# Fitting a minibinder to a Geomonas protein surface

The surface to be covered combines strands with loops rich in glycine, proline and small polar residues. Such a surface offers both nonpolar side chains to lean against and backbone groups that can form hydrogen bonds. It belongs to a chitobiase/beta-hexosaminidase C-terminal domain-containing protein from Geomonas.

The target sequence, which may be a single domain of that protein: MRNLLTIAMVLITLSGCGGGGESTSYNEYWGPRTRAIPPGGTYTSPQNVTLEVYASGAGGPHPIYYTTDGSDPTTASTIFTQKIPITKDTTLKFFGTSIGPNDGIAKEKVNTEKYVILP

The starting design, a helical minibinder of 70 residues: GLSLEELLKLAEDVQSGKKGYRKVFRELKEMGVSKEEIEEVGMKLWNEVKDKDPDLAHIVVMIMMYYKMQ

Nothing here is measured at the bench: all structures and effects on binding are computed predictions. Each step applies mutations to the best design so far, called the reference. The first reference is the starting design, which has no reliable placement on the target.

Step 1. What do G20S, D55F and Y66R do to the starting binder? Result: a predicted loss. One mutation falls in a loop and the others in helix 4. Neither version can be placed on the target with confidence, so there are no contacts to explain the difference. The starting design remains the reference.

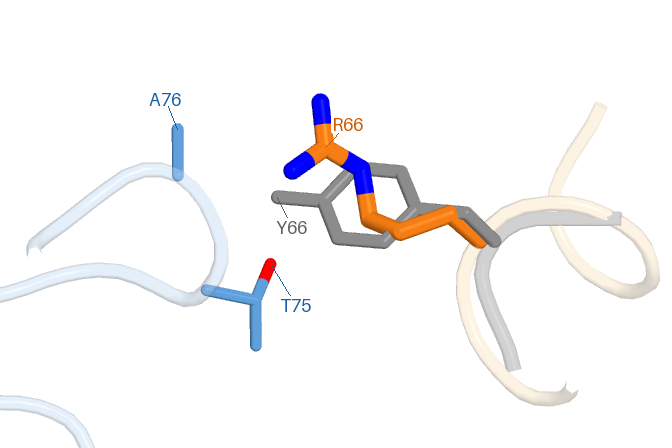
Y66R near target T75 and A76, with the old binder laid onto the new pose, the old side chain gray, the new one orange and target residues blue. Each close-up shows one of several predicted models, with close polar atoms joined by dashes; the text counts only contacts that most of the models share.

Step 2. How does the binder respond to L2I and W46R? Result: predicted binding is much stronger. The binder now takes a defined position, with R46 in helix 3 hydrogen bonding to the backbone of target T75, A76 and S77 and resting against target I79. Arginine has a long reach and several hydrogen bond donors, which plausibly suits a loop with exposed carbonyls. Binder I2 makes no lasting contact, so R46 is the likelier cause, although it is not tested alone. Both mutations enter the reference.

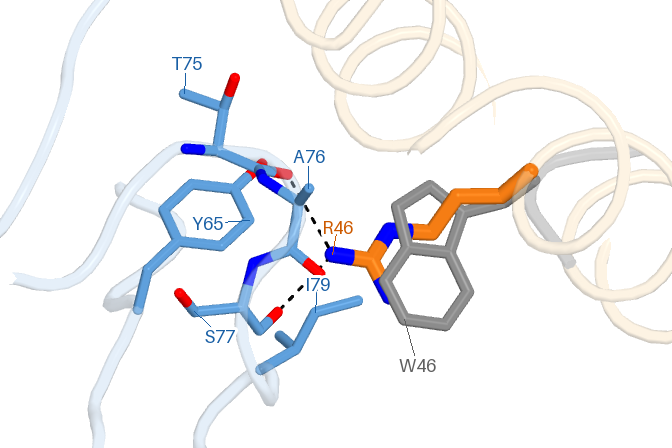
W46R beside target Y65, T75, A76, S77 and I79.

Step 3. What happens with R46Q and M62A? Result: a large predicted loss. In the reference, binder R46 holds the target's T75 loop, while M62 in helix 4 lies against target P61, P63 and I99. Glutamine is shorter than arginine and uncharged, and alanine offers little to a nonpolar patch. Either could explain why the variant has no dependable placement, and neither is kept.

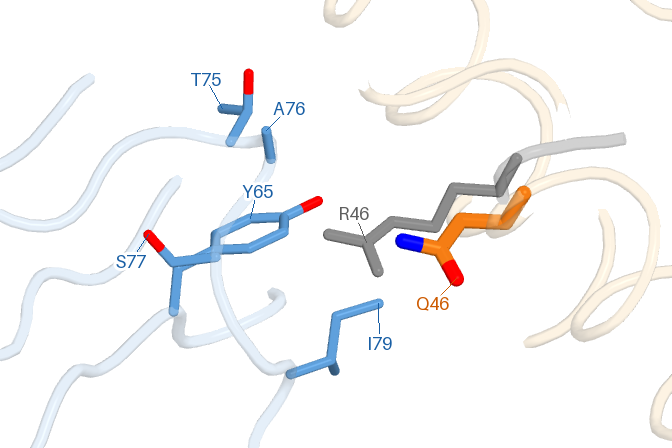
R46Q with target Y65, I79 and the loop from T75 to S77.

Step 4. What if R46Q comes with Y21L and D55N? Result: predicted binding is much weaker, and the reference stays. Before mutation, binder Y21 in helix 2 touches target I99 and D103 and bonds to D103 through its own backbone, while binder D55 only grazes target T75 and K107. Afterward, the binder's position is uncertain. Sharing R46Q with step 3 makes that mutation a suspect, but the others may contribute.

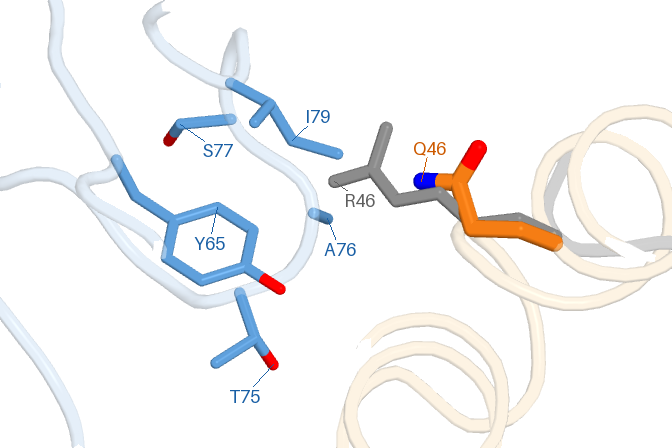
R46Q in this variant, shown against target Y65, T75, A76, S77 and I79.

Step 5. Where do A57S and M62D, both in helix 4, lead? Result: a large predicted loss, so both are dropped. Binder A57 has no regular contact to give up, but M62 sits on the target's proline and isoleucine patch. Burying a charged aspartate there would probably be costly, which may be why no convincing complex emerges.

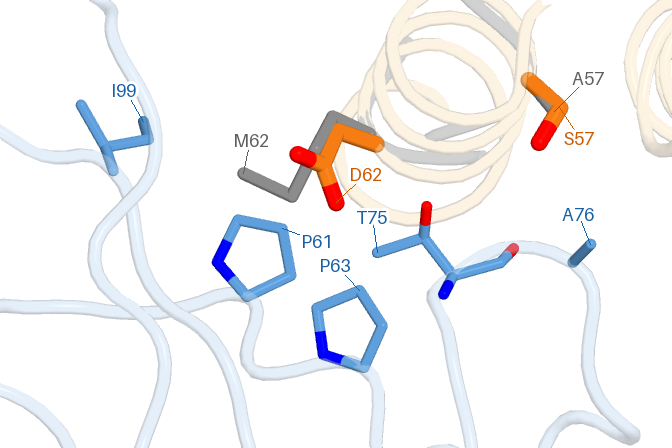
M62D and A57S laid onto the earlier design's pose, near target P61, P63, T75, A76 and I99.

Step 6. What is the effect of G1S and M69Q, at opposite ends of the binder? Result: predicted binding is essentially unchanged. Position 1 has no steady contact in either form. Binder M69 touches target G60 and P61, and Q69 still reaches P61, suggesting that this spot can accept a polar side chain. The reference is retained.

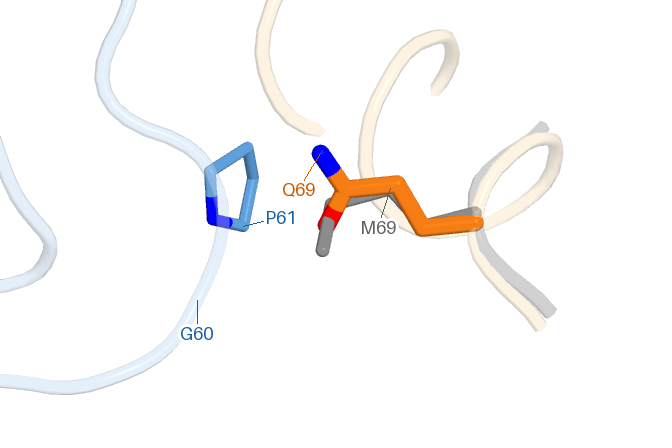
M69Q next to target G60 and P61.

Step 7. How do Y21H and M62R fare? Result: much weaker predicted binding, and neither is carried forward. The original binder residues both lean on target I99, and their replacements are more polar. The variant cannot be positioned reliably, so it is only an inference that positive charge at 62 suits the nonpolar patch as poorly as negative charge.

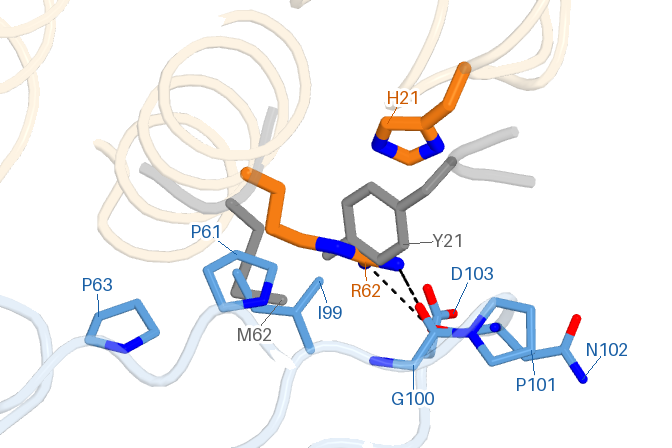
M62R and Y21H with target P61, P63 and the stretch from I99 to D103.

Step 8. What comes of D51K, H58A and M62L together? Result: a predicted gain. Binder H58 gives up a hydrogen bond to target Y65 and contact with T97 and I105, leaving A58 against T75. Binder L62 keeps target P63 and I99 and trades P61 for S98 and I105, while position 51 stays out of steady contact. Elsewhere, binder I59 meets target I105, binder Y66 adds contact with target G60 and a bond to the G59 backbone, and binder Y21 loses its backbone bond to target D103. A smaller residue at 58 and a branched one at 62 may let helix 4 settle more closely, though their effects cannot be separated. All three mutations join the reference.

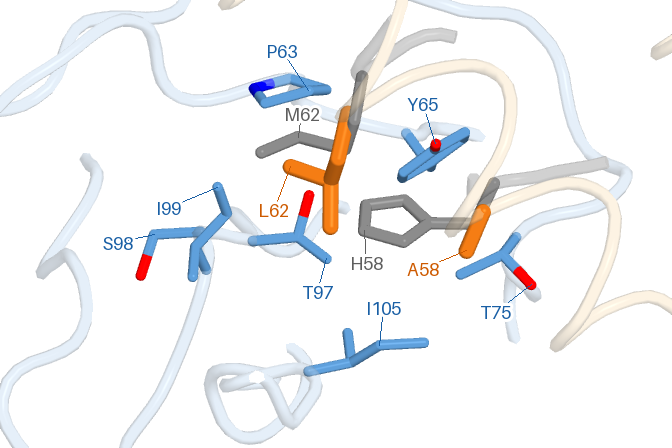
M62L and H58A among target P63, Y65, T75, T97, S98, I99 and I105.

Step 9. What do R46V and M69W change? Result: predicted binding is weaker, so the reference holds. The binder shifts, and V46 merely brushes target L4 instead of bonding to the T75 loop. Binder W69 spreads over target G59, G60 and P61, and binder Y21 and K50 find backbone bonds at target G104 and S77, respectively. These additions apparently fail to offset losing the arginine's bonds and the one from binder Y66 to target I99.

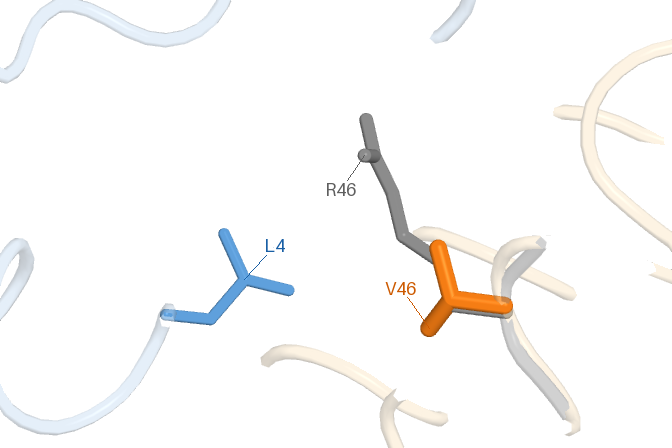
R46V and target L4, with the old binder laid onto the new pose.

Step 10. How does the design do with Y21F, R46E and Y66E? Result: the predicted loss is large. Binder F21 keeps the old partners, but E46 hardly reaches target I79. Binder E66 still touches target P61 and I99, yet lacks tyrosine's bonds to the backbone of G59, P61 and I99. Charged glutamate cannot donate hydrogen bonds to carbonyls, a likely problem at both 46 and 66. New contacts, including a bond from binder D55 to target T75, do not compensate, and the variant is set aside.

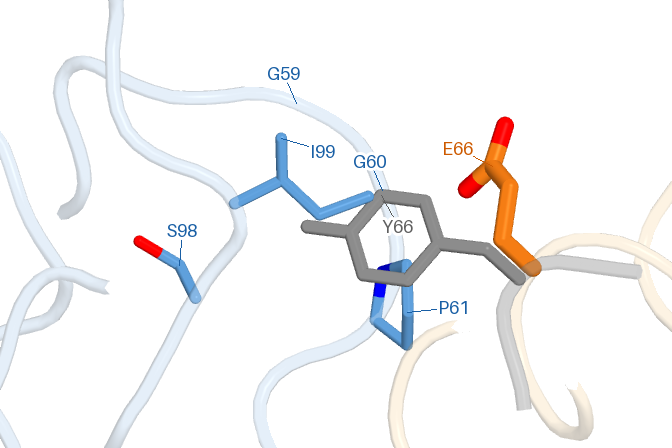
Y66E facing target G59, G60, P61, S98 and I99.

Step 11. What follows from Y21K, P54Q and L62W? Result: predicted binding is far weaker, and none is kept. The binder adopts a different orientation. Its K21 forms a salt bridge with target D103, and its Q54 touches target A76 in place of proline's backbone bond to T75. Of leucine's target partners, W62 retains only I99, suggesting that tryptophan is too bulky for the original fit.

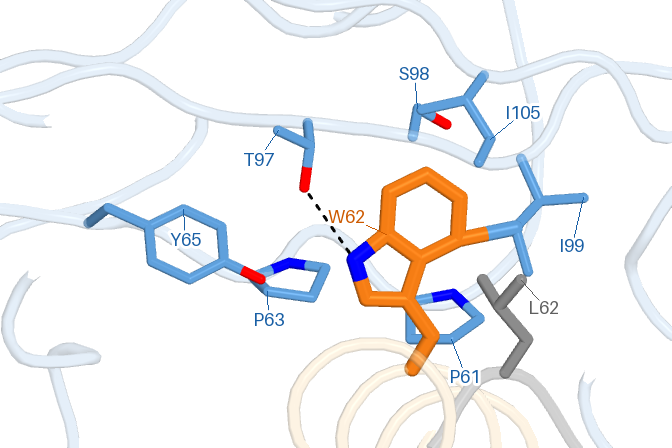
L62W near target P61, P63, S98, I99 and I105, with the old binder laid onto the new pose.

Step 12. What about P54F and I59Y in helix 4? Result: a large predicted loss, leaving the reference in place. Local contacts do not explain it: binder F54 keeps the backbone bond to target T75, and Y59 touches target G104 as well as I105. The binder does shift, however, and its Y66 loses the bond to target I99, so the larger rings may be displacing the helix.

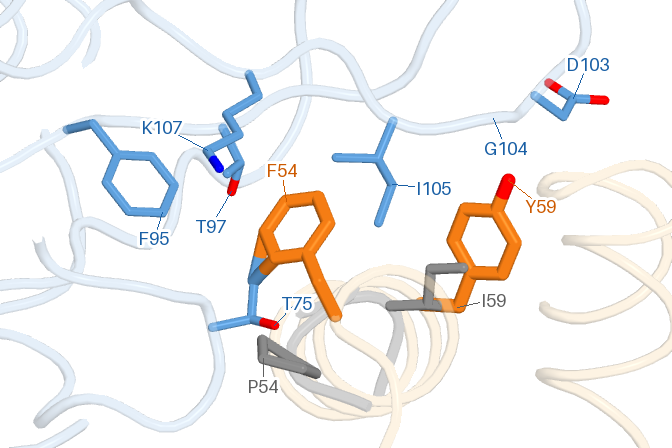
P54F and I59Y near target T75, G104, I105 and K107, with the old binder laid onto the new pose.

Step 13. How do K50Q and V61I play out? Result: weaker predicted binding, and both are discarded. Binder position 50 swaps contact with target A76 for a bond to the T75 backbone, while I61 only skims target P63 and I79, where valine sits firmly. Binder Y21 moves from target D103 to G104, and R46 loses its bonds to target T75 and S77. Even modest substitutions, it seems, can unsettle a neighbor's hold.

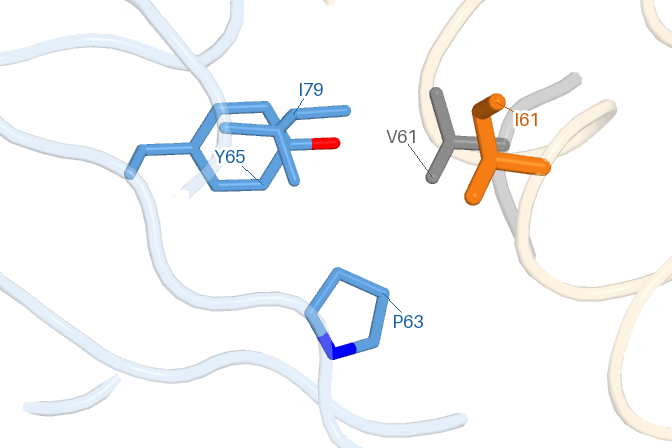
V61I beside target P63, Y65 and I79.

Step 14. What happens under Y21F, R46K and Y66F? Result: predicted binding is much weaker. Binder F21 keeps its contacts and adds a backbone bond to target D103. Binder F66 still covers target G60, P61 and I99, but its hydrogen bonds vanish with the hydroxyl, and K46 makes none to the T75 loop. Since ring and charge both survive, the missing bonds are the likely cause, though the share of each position is unknown. The reference stands.

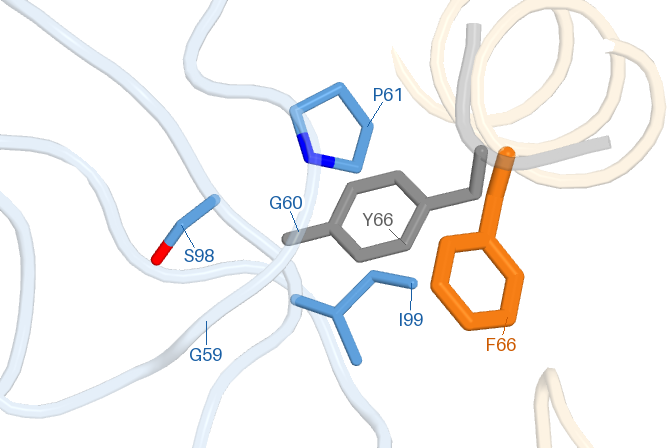
Y66F against target G59, G60, P61, S98 and I99.

Step 15. What do the two leucines of Y66L and M69L bring? Result: a large predicted loss, and neither is adopted. Both original binder residues touch target P61, and Y66 also bonds to the surrounding backbone, which a leucine side chain cannot do. The variant has no trustworthy placement. Given the tolerance at 69 in step 6, Y66L is the more probable cause.

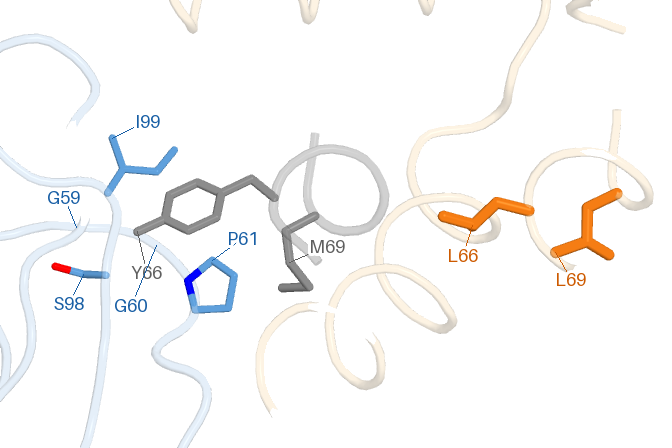
Y66L and M69L laid onto the earlier design's pose, by target G59, G60, P61, S98 and I99.

Step 16. How does the pairing of I59L and L62Y turn out? Result: far weaker predicted binding, so the reference is unchanged. Binder L59 still meets target I105, but Y62 lies on target P61 and I99, leaving P63, S98 and I105. The binder shifts, bringing A58 against target I105 and costing Y66 its bonds to the target backbone. A ring at 62 may crowd the neighboring tyrosine out of position.

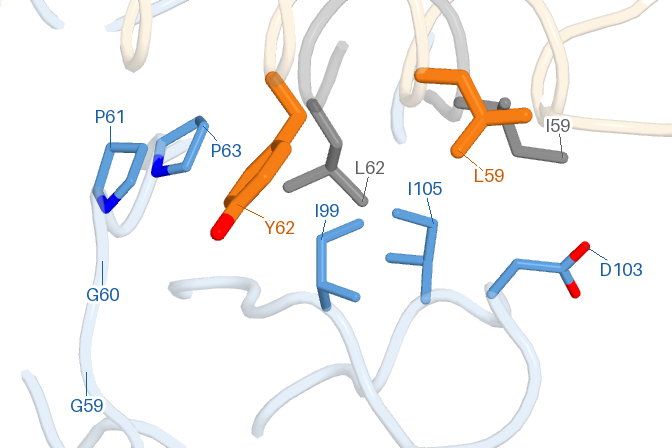
L62Y and I59L with target G59, G60, P61, P63, I99, D103 and I105.

Step 17. What is the outcome of A58R and L62F? Result: the predicted loss is large, and the reference is kept. Binder A58 normally rests on target T75, and L62 on target P63, S98, I99 and I105. Both replacements are larger, so crowding is a reasonable guess, but the complex is too uncertain to show it.

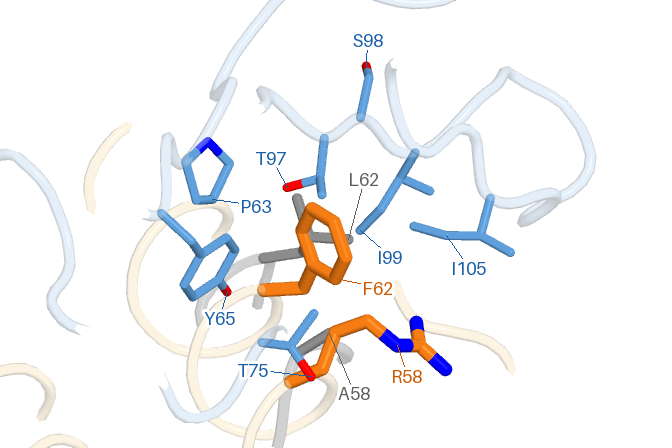
L62F and A58R amid target P63, Y65, T75, T97, S98, I99 and I105.

The best design overall comes from step 8 and carries L2I, W46R, D51K, H58A and M62L. Its interface is confidently modelled, and its predicted binding is much stronger than that of the start.

Its sequence: GISLEELLKLAEDVQSGKKGYRKVFRELKEMGVSKEEIEEVGMKLRNEVKKKDPDLAAIVVLIMMYYKMQ

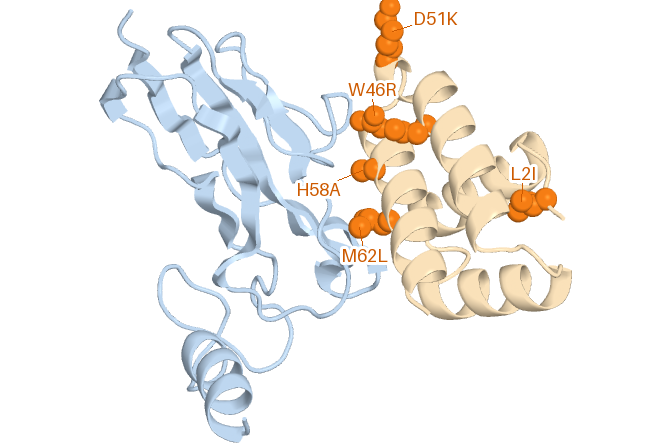
The whole final complex, with the target pale blue, the binder pale orange and side chains that differ from the start as orange spheres.

What does this target want from a binder? The predictions favor a compact nonpolar center flanked by side chains that hydrogen bond to the target's backbone, although every preference is inferred from combined mutations. At the center, binder position 62 does best with leucine, covering target P63, S98, I99 and I105, with methionine also workable. On one side, binder R46 bonds to target T75 and S77. On the other, binder Y66 supplies a ring for packing and a hydroxyl for the backbone around target G59, P61 and I99.

Small or medium nonpolar residues at binder positions 58, 59, 61 and 65 complete the face of helix 4. Binder Y21, K50 and P54 add support, as does a salt bridge from D55 to target K107, while position 69 accepts methionine or glutamine. The predictions argue against alanine, charge or aromatic rings at 62, extra bulk along that helix face, and replacing R46 or Y66, even with lysine or phenylalanine.